# Substitutions in a nanobody designed against a bacterial DUF7508 domain-containing protein

The target, a bacterial DUF7508 domain-containing protein: MPIRKPWISFDPSQLRRLPAALGVYELGDEEGNVIYIGCAGGRDAFGLRGRIAHHFDPAQESNPVIRERARLYRYEVNSSYMTRWSELLTLYREEHGRLPEGNEAAPGELPPLGRFHWTRQG

The starting nanobody, numbered sequentially along its chain: QVQLQESGGGLVQAGGSLRLSCAASAALSSSDDVGWYRQAPGKERAAAAAALSGGPDRAADSVKGRFTISRDNAKNTVYLQMNSLKPEDTAVYYCAALRLGSVVRFYWGQGTQVTVSS

In silico complex, binder last:
């Protein structure tokens, strides 16, 4: 299942409302196309809040696709973030024939990818 | 602009304790997130502990019960109390802050070496 939440425009004054919890997220360009799928795991001190804030800080974000194109985000709090992250990437690849451009720009930051059973449901 | 400077690192025997300090050049509020990362040789930097605005403190599973984060806002200082140290705790420890408000900014310290001998 993809993330079925409305896009949120990045606004630094609203970041306090973003939970510092573990989970998964998507970044979108100004047209609402998914450009990156990521997670905030146990290695992330500030959780989803810190990961998303980092992506929208040009001095910190080294991924050129994200730095140039990210405008929107959406997220899901999820303690099983590793499995969910792999699922979102696999679903995207099945639908589009590739990973999001931001993920392809940073292939060393991918989870182990395998087949999820989502396609067997239809 | 905030600068963060760590101190208190060094060489310690396994089972020992250290207290790391992180001095901030300007006030950090209780609304900001503060934390400690560490980077062991040959590994990626990872969170050790964090004090989060609007949530409970967090610690990596490998340090739970042994490391405690605290802060003294009057001194603009963040602490990491490290007890029952193990050789696998050997790393460079970095103080970090995420300031929240109309402008969101990350700040990183320069790091302090902790070496735990067996």
């Amino acid at each position: 299942m993809p993330i079925r939440k409305p896009w949120i425009s990045f606004d630094p004054s609203q970041l306090r409302r973003l939970p510092a919890a573990l989970g998964v997220y998507e970044l979108g360009d100004e047209e609402g196309n998914v450009i990156y799928i990521g997670c905030a795991g146990g290695r992330d001190a500030f959780g989803l809040r810190g990961r998303i804030a980092h992506h929208f800080d040009p001095a910190q974000e080294s991924n050129p696709v994200i730095r140039e194109r990210a405008r929107l985000y959406r997220y899901e709090v999820n303690s099983s973030y590793m499995t969910r992250w792999s699922e979102l990437l696999t679903l995207y690849r099945e639908e589009h024939g590739r990973l999001p451009e931001g993920n392809e720009a940073a292939p060393g930051e991918l989870p182990p990818l395998g087949r999820f059973h989502w396609t067997r449901q239809g | 602009q905030v600068q963060l400077q760590e101190s208190g690192g060094g060489l310690v025997q396994a089972g020992g304790s250290l207290r790391l300090s992180c001095a901030a050049s300007a006030a950090l509020s209780s609304s900001d997130d503060v934390g400690w990362y560490r980077q062991a040789p040959g590994k990626e930097r990872a969170a050790a502990a964090a004090a989060l605005s609007g949530g409970p403190d967090r610690a990596a599973d490998s340090v739970k019960g042994r490391f405690t984060i605290s802060r003294d806002n009057a001194k603009n200082t963040v602490y990491l109390q490290m007890n029952s140290l193990k050789p696998e705790d050997t790393a460079v420890y970095y103080c970090a802050a995420l300031r929240l408000g109309s402008v969101v900014r990350f700040y990183w310290g320069q790091g302090t070496q902790v070496t735990v001998s067996s």

All structures and binding effects described here were computed; none was measured in a laboratory.

## 1. S31E, D33L and L100E

In the binder's CDR1, Ser31 grazed target Arg16, while Asp33 lay against target Phe46 and formed a salt bridge with Arg49. Leu100, in CDR3, packed against target Leu15, Arg16 and Arg49. Predicted affinity fell. Glu100 gained a salt bridge with target Arg16, but Leu33 could not keep the one with Arg49, perhaps the more valuable pairing.

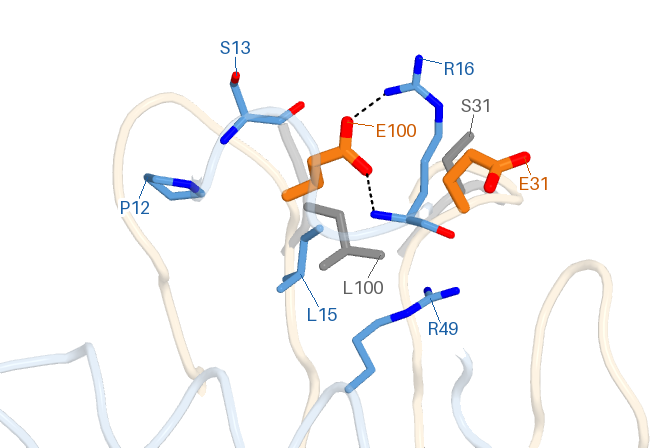
L100E and S31E near target Arg16 and Arg49, with old side chains gray, new ones orange and target residues blue. Dashes in these pictures mark polar contacts in a single prediction; the description keeps to bonds found in a majority of the models.

## 2. D33S, A97R and S102R

This mutant replaced the salt-bridging Asp33 and two CDR3 residues, Ala97 and Ser102, which only brushed target Phe46 and Pro12, respectively. It was inferior by the score. Ser33 still touched target Phe46, but neither arginine found a firm partner, so probably nothing offset the lost charge pair.

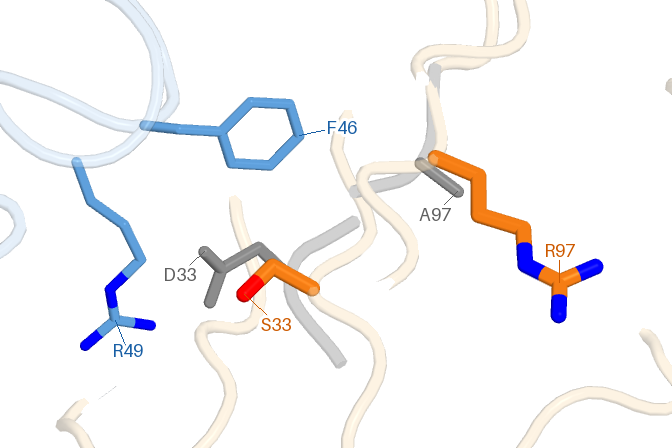
D33S and A97R with target Phe46 and Arg49.

## 3. L98F, L100G and S102Y

Binder Leu98 rested on target Phe46, Arg49 and Ala53, Leu100 reached Leu15, and Ser102 was peripheral. Replacing all three was predicted to impair binding severely, and no reliable complex emerged. Glycine may have removed needed packing and loosened CDR3, though the cause could not be isolated.

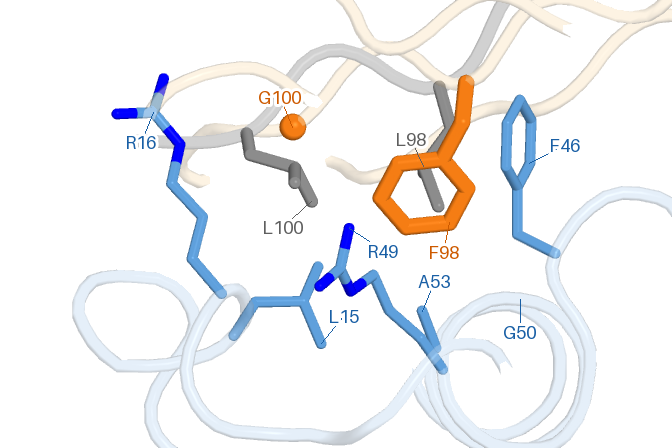
L98F and L100G near target Leu15, Phe46 and Arg49.

## 4. D33E, S53G and F106M

Binder Asp33 and the backbone of Ser53, in CDR2, both engaged target Arg49. Phe106, in CDR3, spanned target Phe46, Gly50, Ala53, His54 and Gln60. The mutant was predicted to be highly damaging. Its placement was too uncertain for contacts to reveal why.

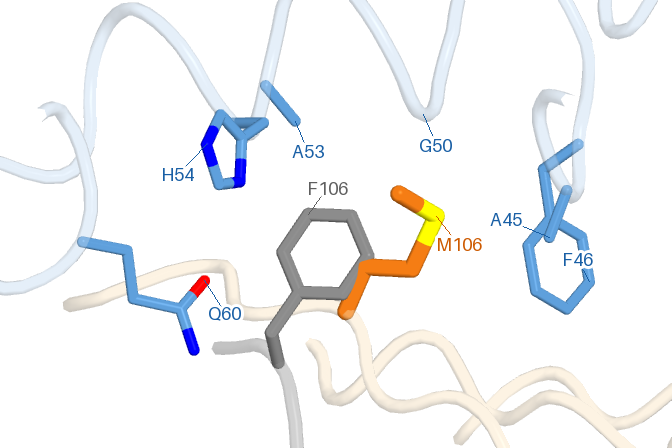
F106M near target Phe46, Gly50 and His54.

## 5. V34H, L98F and V103M

Binder Val34 skimmed target Phe46, Leu98 packed against it, and Val103 had no stable partner. The substitutions were predicted to be tolerated, with essentially no change, and the starting sequence remained the working design. Phe98 kept leucine's contacts and added target Leu15 and Gly50. The site apparently had room for a ring, so L98F alone was unlikely to explain mutant 3.

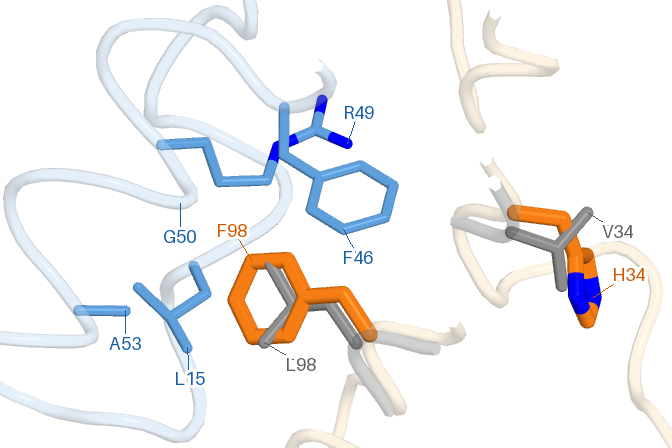
L98F and V34H near target Leu15, Phe46 and Ala53.

## 6. A50I, L52M and V103E

In CDR2, Ala50 touched target Ala45 and Phe46, and Leu52 touched Ala20 and Phe46; Val103 lay clear of the target. The mutant was expected to reduce affinity. Met52 additionally reached target Arg49, but Ile50 made only glancing contacts and Glu103 no steady ones. Isoleucine may have been too bulky to sit where alanine had.

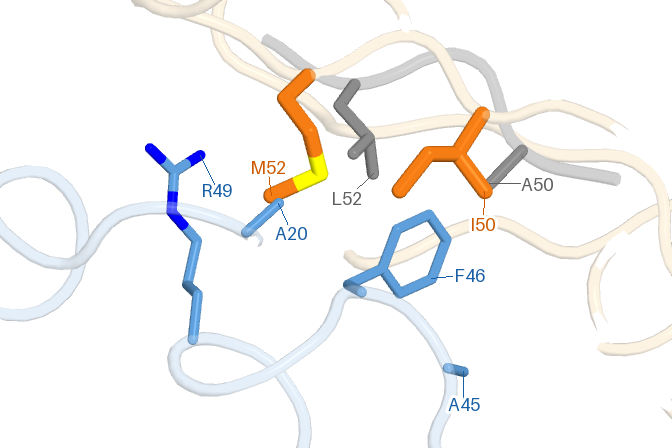
L52M and A50I near target Ala20, Ala45 and Phe46.

## 7. S31G, L52I and A96V

Binder Ser31 lay at the edge of target Arg16, while Leu52 and the CDR3 residue Ala96 both contacted target Phe46. Predicted affinity rose sharply, and this mutant became the working design. All three positions kept their partners, and the backbone of binder Phe106 gained a hydrogen bond to target Asp57. The β-branched side chains may have fitted the Phe46 ring more closely, but no single substitution could be credited.

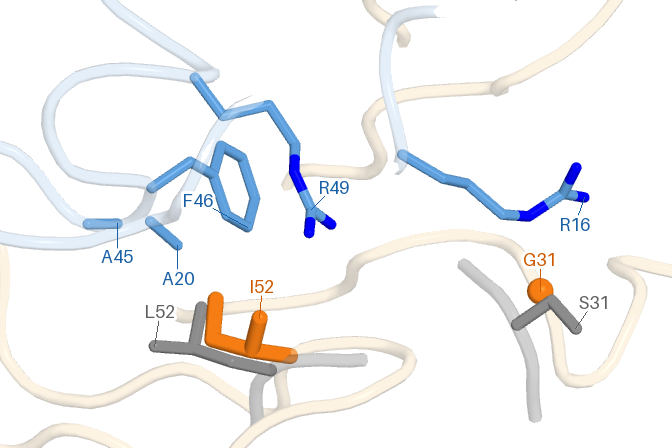
L52I and S31G near target Arg16, Ala20 and Phe46.

## 8. D33E and S53G

Binder Asp33 and Ser53, the polar partners of target Arg49, were replaced as in mutant 4, but with Phe106 intact. The pair was predicted to impair binding greatly. Glu33 retained the salt bridge, yet Gly53 lost its hold on the target and neighbouring CDR2 residues lost packing. A longer acid or a more flexible loop may have disturbed the fit, which could also account for mutant 4.

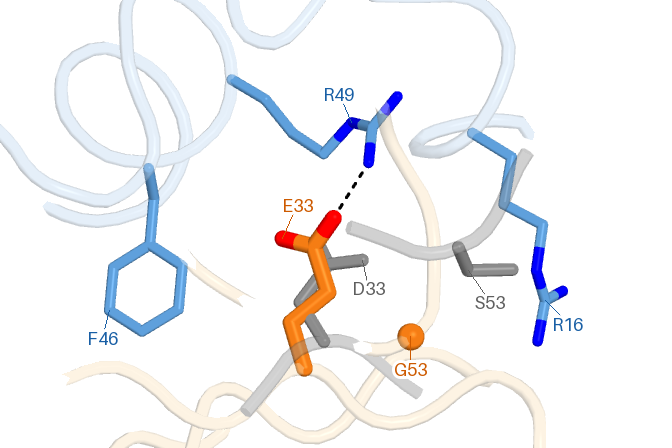
D33E and S53G near target Phe46 and Arg49.

## 9. R58K and L100I

Binder Arg58, in CDR2, hydrogen-bonded to the backbone of target Ala20, Asp44 and Ala45, and Leu100 lay against target Leu15, Arg16 and Arg49. The mutant was superior by the score and was carried forward. Lys58 kept the bonds to Ala20 and Ala45. Ile100 added packing with target Pro12 and a backbone hydrogen bond to Arg16, which plausibly outweighed the contacts lost.

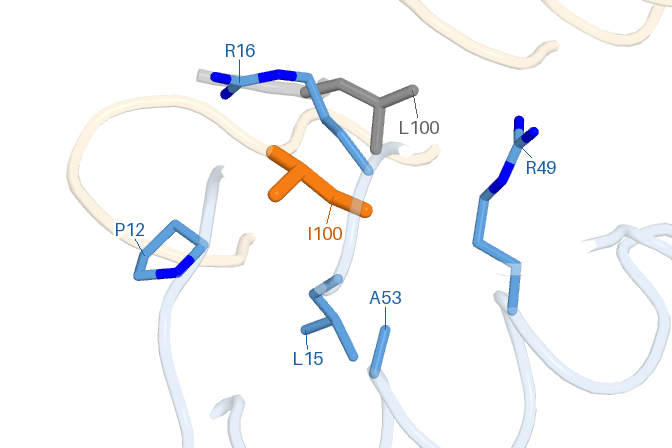
L100I near target Pro12, Leu15 and Arg16.

## 10. V104H and F106Q

In the working design, Val104 touched target Phe10 and Ala53, and Phe106 covered the surface from target Phe46 to Gln60. Predicted affinity fell steeply. His104 reached more residues, but Gln106 packed only against Phe46 and made a backbone hydrogen bond to Gln60. A polar amide was probably a poor cover for this patch.

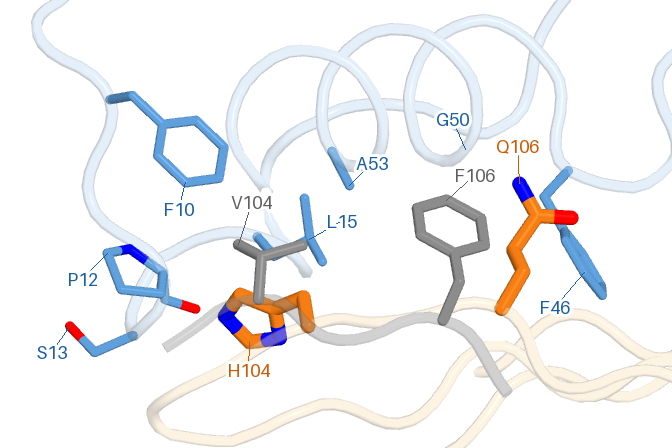
F106Q and V104H near target Phe10, Phe46 and Ala53.

## 11. D33V, K58I and F106Y

This mutant altered three binder contacts: Asp33 with target Arg49, Lys58 with the target backbone, and Phe106 with the patch around target Gly50. It was far inferior by the score. The nanobody shifted, leaving Tyr106 against target Ala45 and Phe46. Val33 and Ile58 could not supply the former salt bridge and hydrogen bonds, a likely part of the cost.

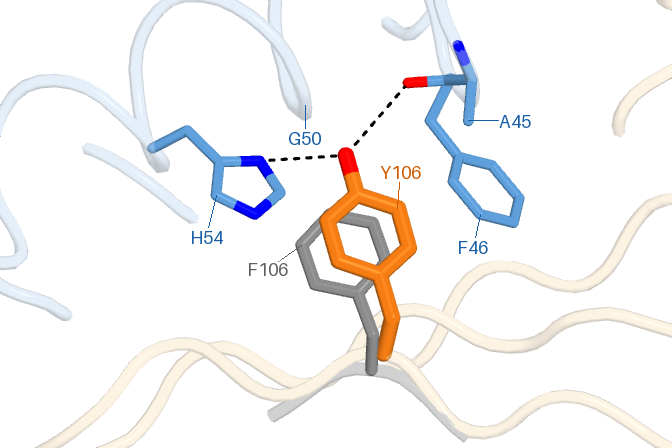
F106Y near target Ala45 and Phe46, with the old binder laid onto the new pose.

## 12. V104R, R105Q and F106N

Binder Arg105 formed a salt bridge with target Asp57, between the hydrophobic contacts of Val104 and Phe106. Replacing this stretch was expected to reduce affinity markedly. The bridge disappeared, Arg104 touched only target Ala59, and Asn106 only Gln60. As in mutant 10, a polar residue at 106 probably left a nonpolar surface poorly covered.

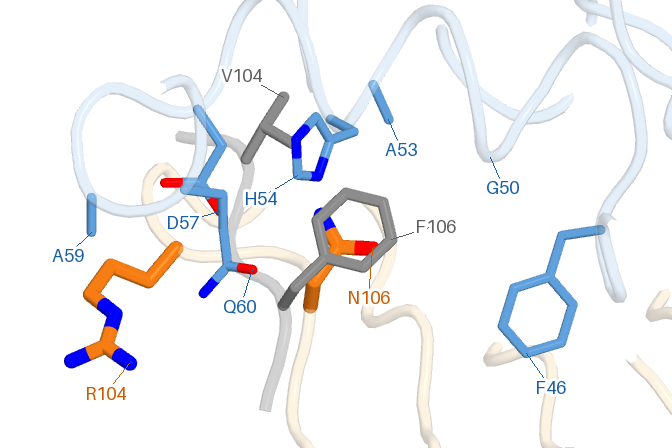
F106N and V104R near target Phe46, Ala59 and Gln60.

## 13. S53G and L98D

Binder Ser53 hydrogen-bonded to target Arg49, and Leu98 packed against target Phe46, Arg49 and Ala53. The substitutions were predicted to be very damaging, and the complex could not be modelled reliably. Burying a carboxylate beside Phe46 would be costly, although S53G had also appeared in two earlier poor mutants.

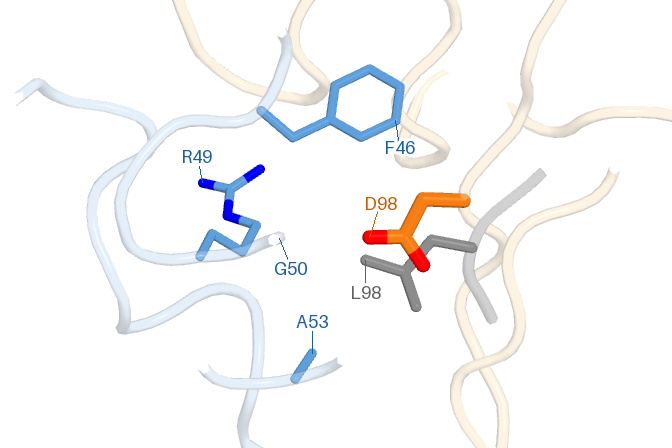
L98D near target Phe46, Arg49 and Ala53.

## 14. A50V and I100Q

Binder Ala50 sat against target Ala45 and Phe46, while Ile100 contacted target Pro12, Leu15, Arg16 and Arg49. Predicted affinity fell substantially. Val50 retained only Phe46, and Gln100 only Leu15. Together with mutants 1 and 6, this suggested a preference for a small residue at 50 and an aliphatic one at 100.

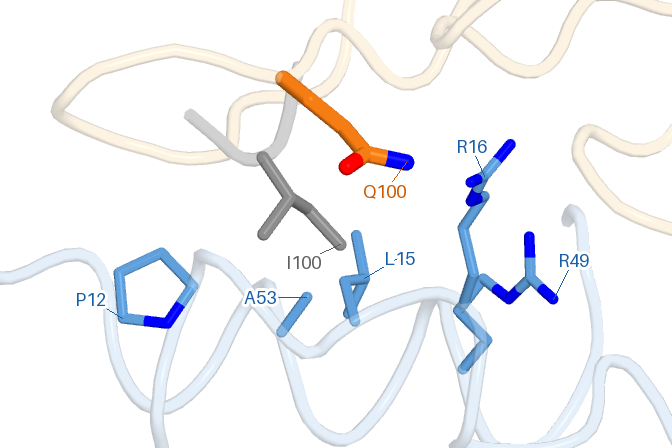
I100Q near target Pro12, Leu15 and Arg16.

## 15. G35F and V104F

Binder Gly35, in CDR1, was just within reach of target Phe46, and Val104 touched target Phe10 and Ala53. The mutant was far inferior by the score and yielded no dependable binding arrangement. Crowding by either new ring was a possible cause.

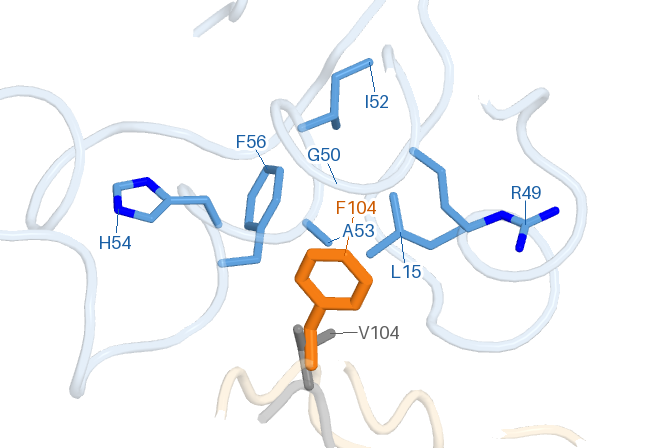
V104F near target Leu15 and Ala53, with the mutant laid onto the earlier design's pose.

## 16. V103I, V104A and F106M

Binder Val103 had no lasting contact, Val104 met target Phe10 and Ala53, and Phe106 spread across target Phe46, Gly50 and their neighbours. The mutant was predicted to improve binding and became the working design. Ile103 and Ala104 touched the target only lightly, while Met106 packed against target Ala45, Phe46 and Gly50. Framework hydrogen bonds rearranged, with binder Tyr37 now bonding to the backbone of target Phe46. Methionine's flexibility may have allowed this adjustment, but the contacts did not clearly explain the gain.

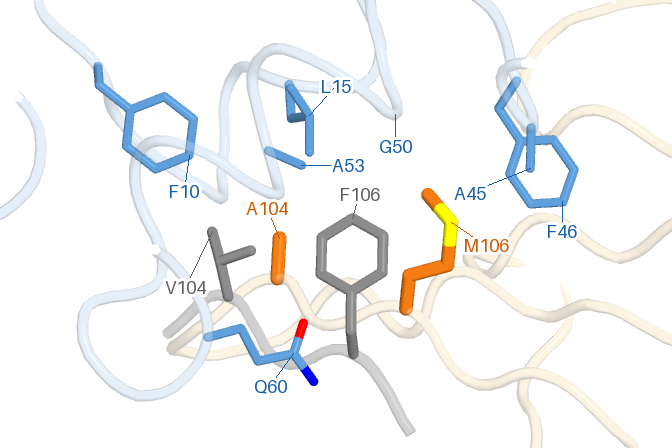
F106M and V104A near target Ala45, Phe46 and Ala53.

## The final design and the target's preferences

Mutant 16 was the best design overall, far superior to the start by the score and with a confidently predicted interface. It carried S31G, L52I, R58K, A96V, L100I, V103I, V104A and F106M.

Its sequence: QVQLQESGGGLVQAGGSLRLSCAASAALSSGDDVGWYRQAPGKERAAAAAAISGGPDKAADSVKGRFTISRDNAKNTVYLQMNSLKPEDTAVYYCVALRIGSIARMYWGQGTQVTVSS

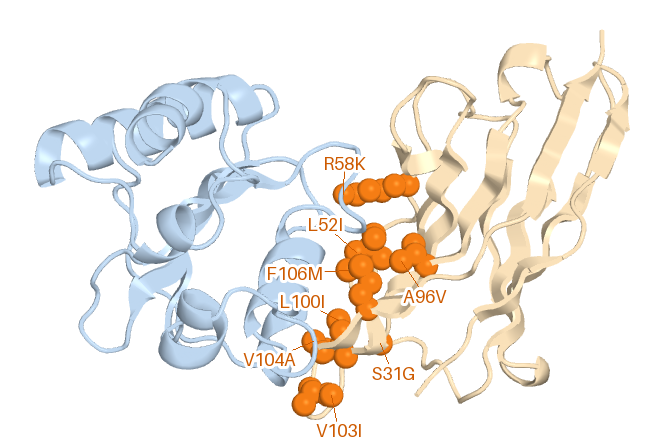
The final complex, with the target pale blue, the binder pale orange and side chains that differ from the start as orange spheres.

The predictions favored hydrophobic side chains around target Phe46: Ile52, Val96, leucine or phenylalanine at 98, and methionine or phenylalanine at 106. They also favored aliphatic Ile100 against target Leu15 and Arg16. Polar contacts flanked this core, with binder Asp33 and Ser53 engaging target Arg49, Lys58 bonding to the backbone of target Ala20, and binder Glu44 and Arg105 pairing with target Arg43 and Asp57, respectively.

Because substitutions were always combined, individual preferences remained inferences. On that basis, the predictions argued against replacing binder Asp33 or Ser53, enlarging positions 35, 50 or 104, and placing polar side chains at 98, 100 or 106.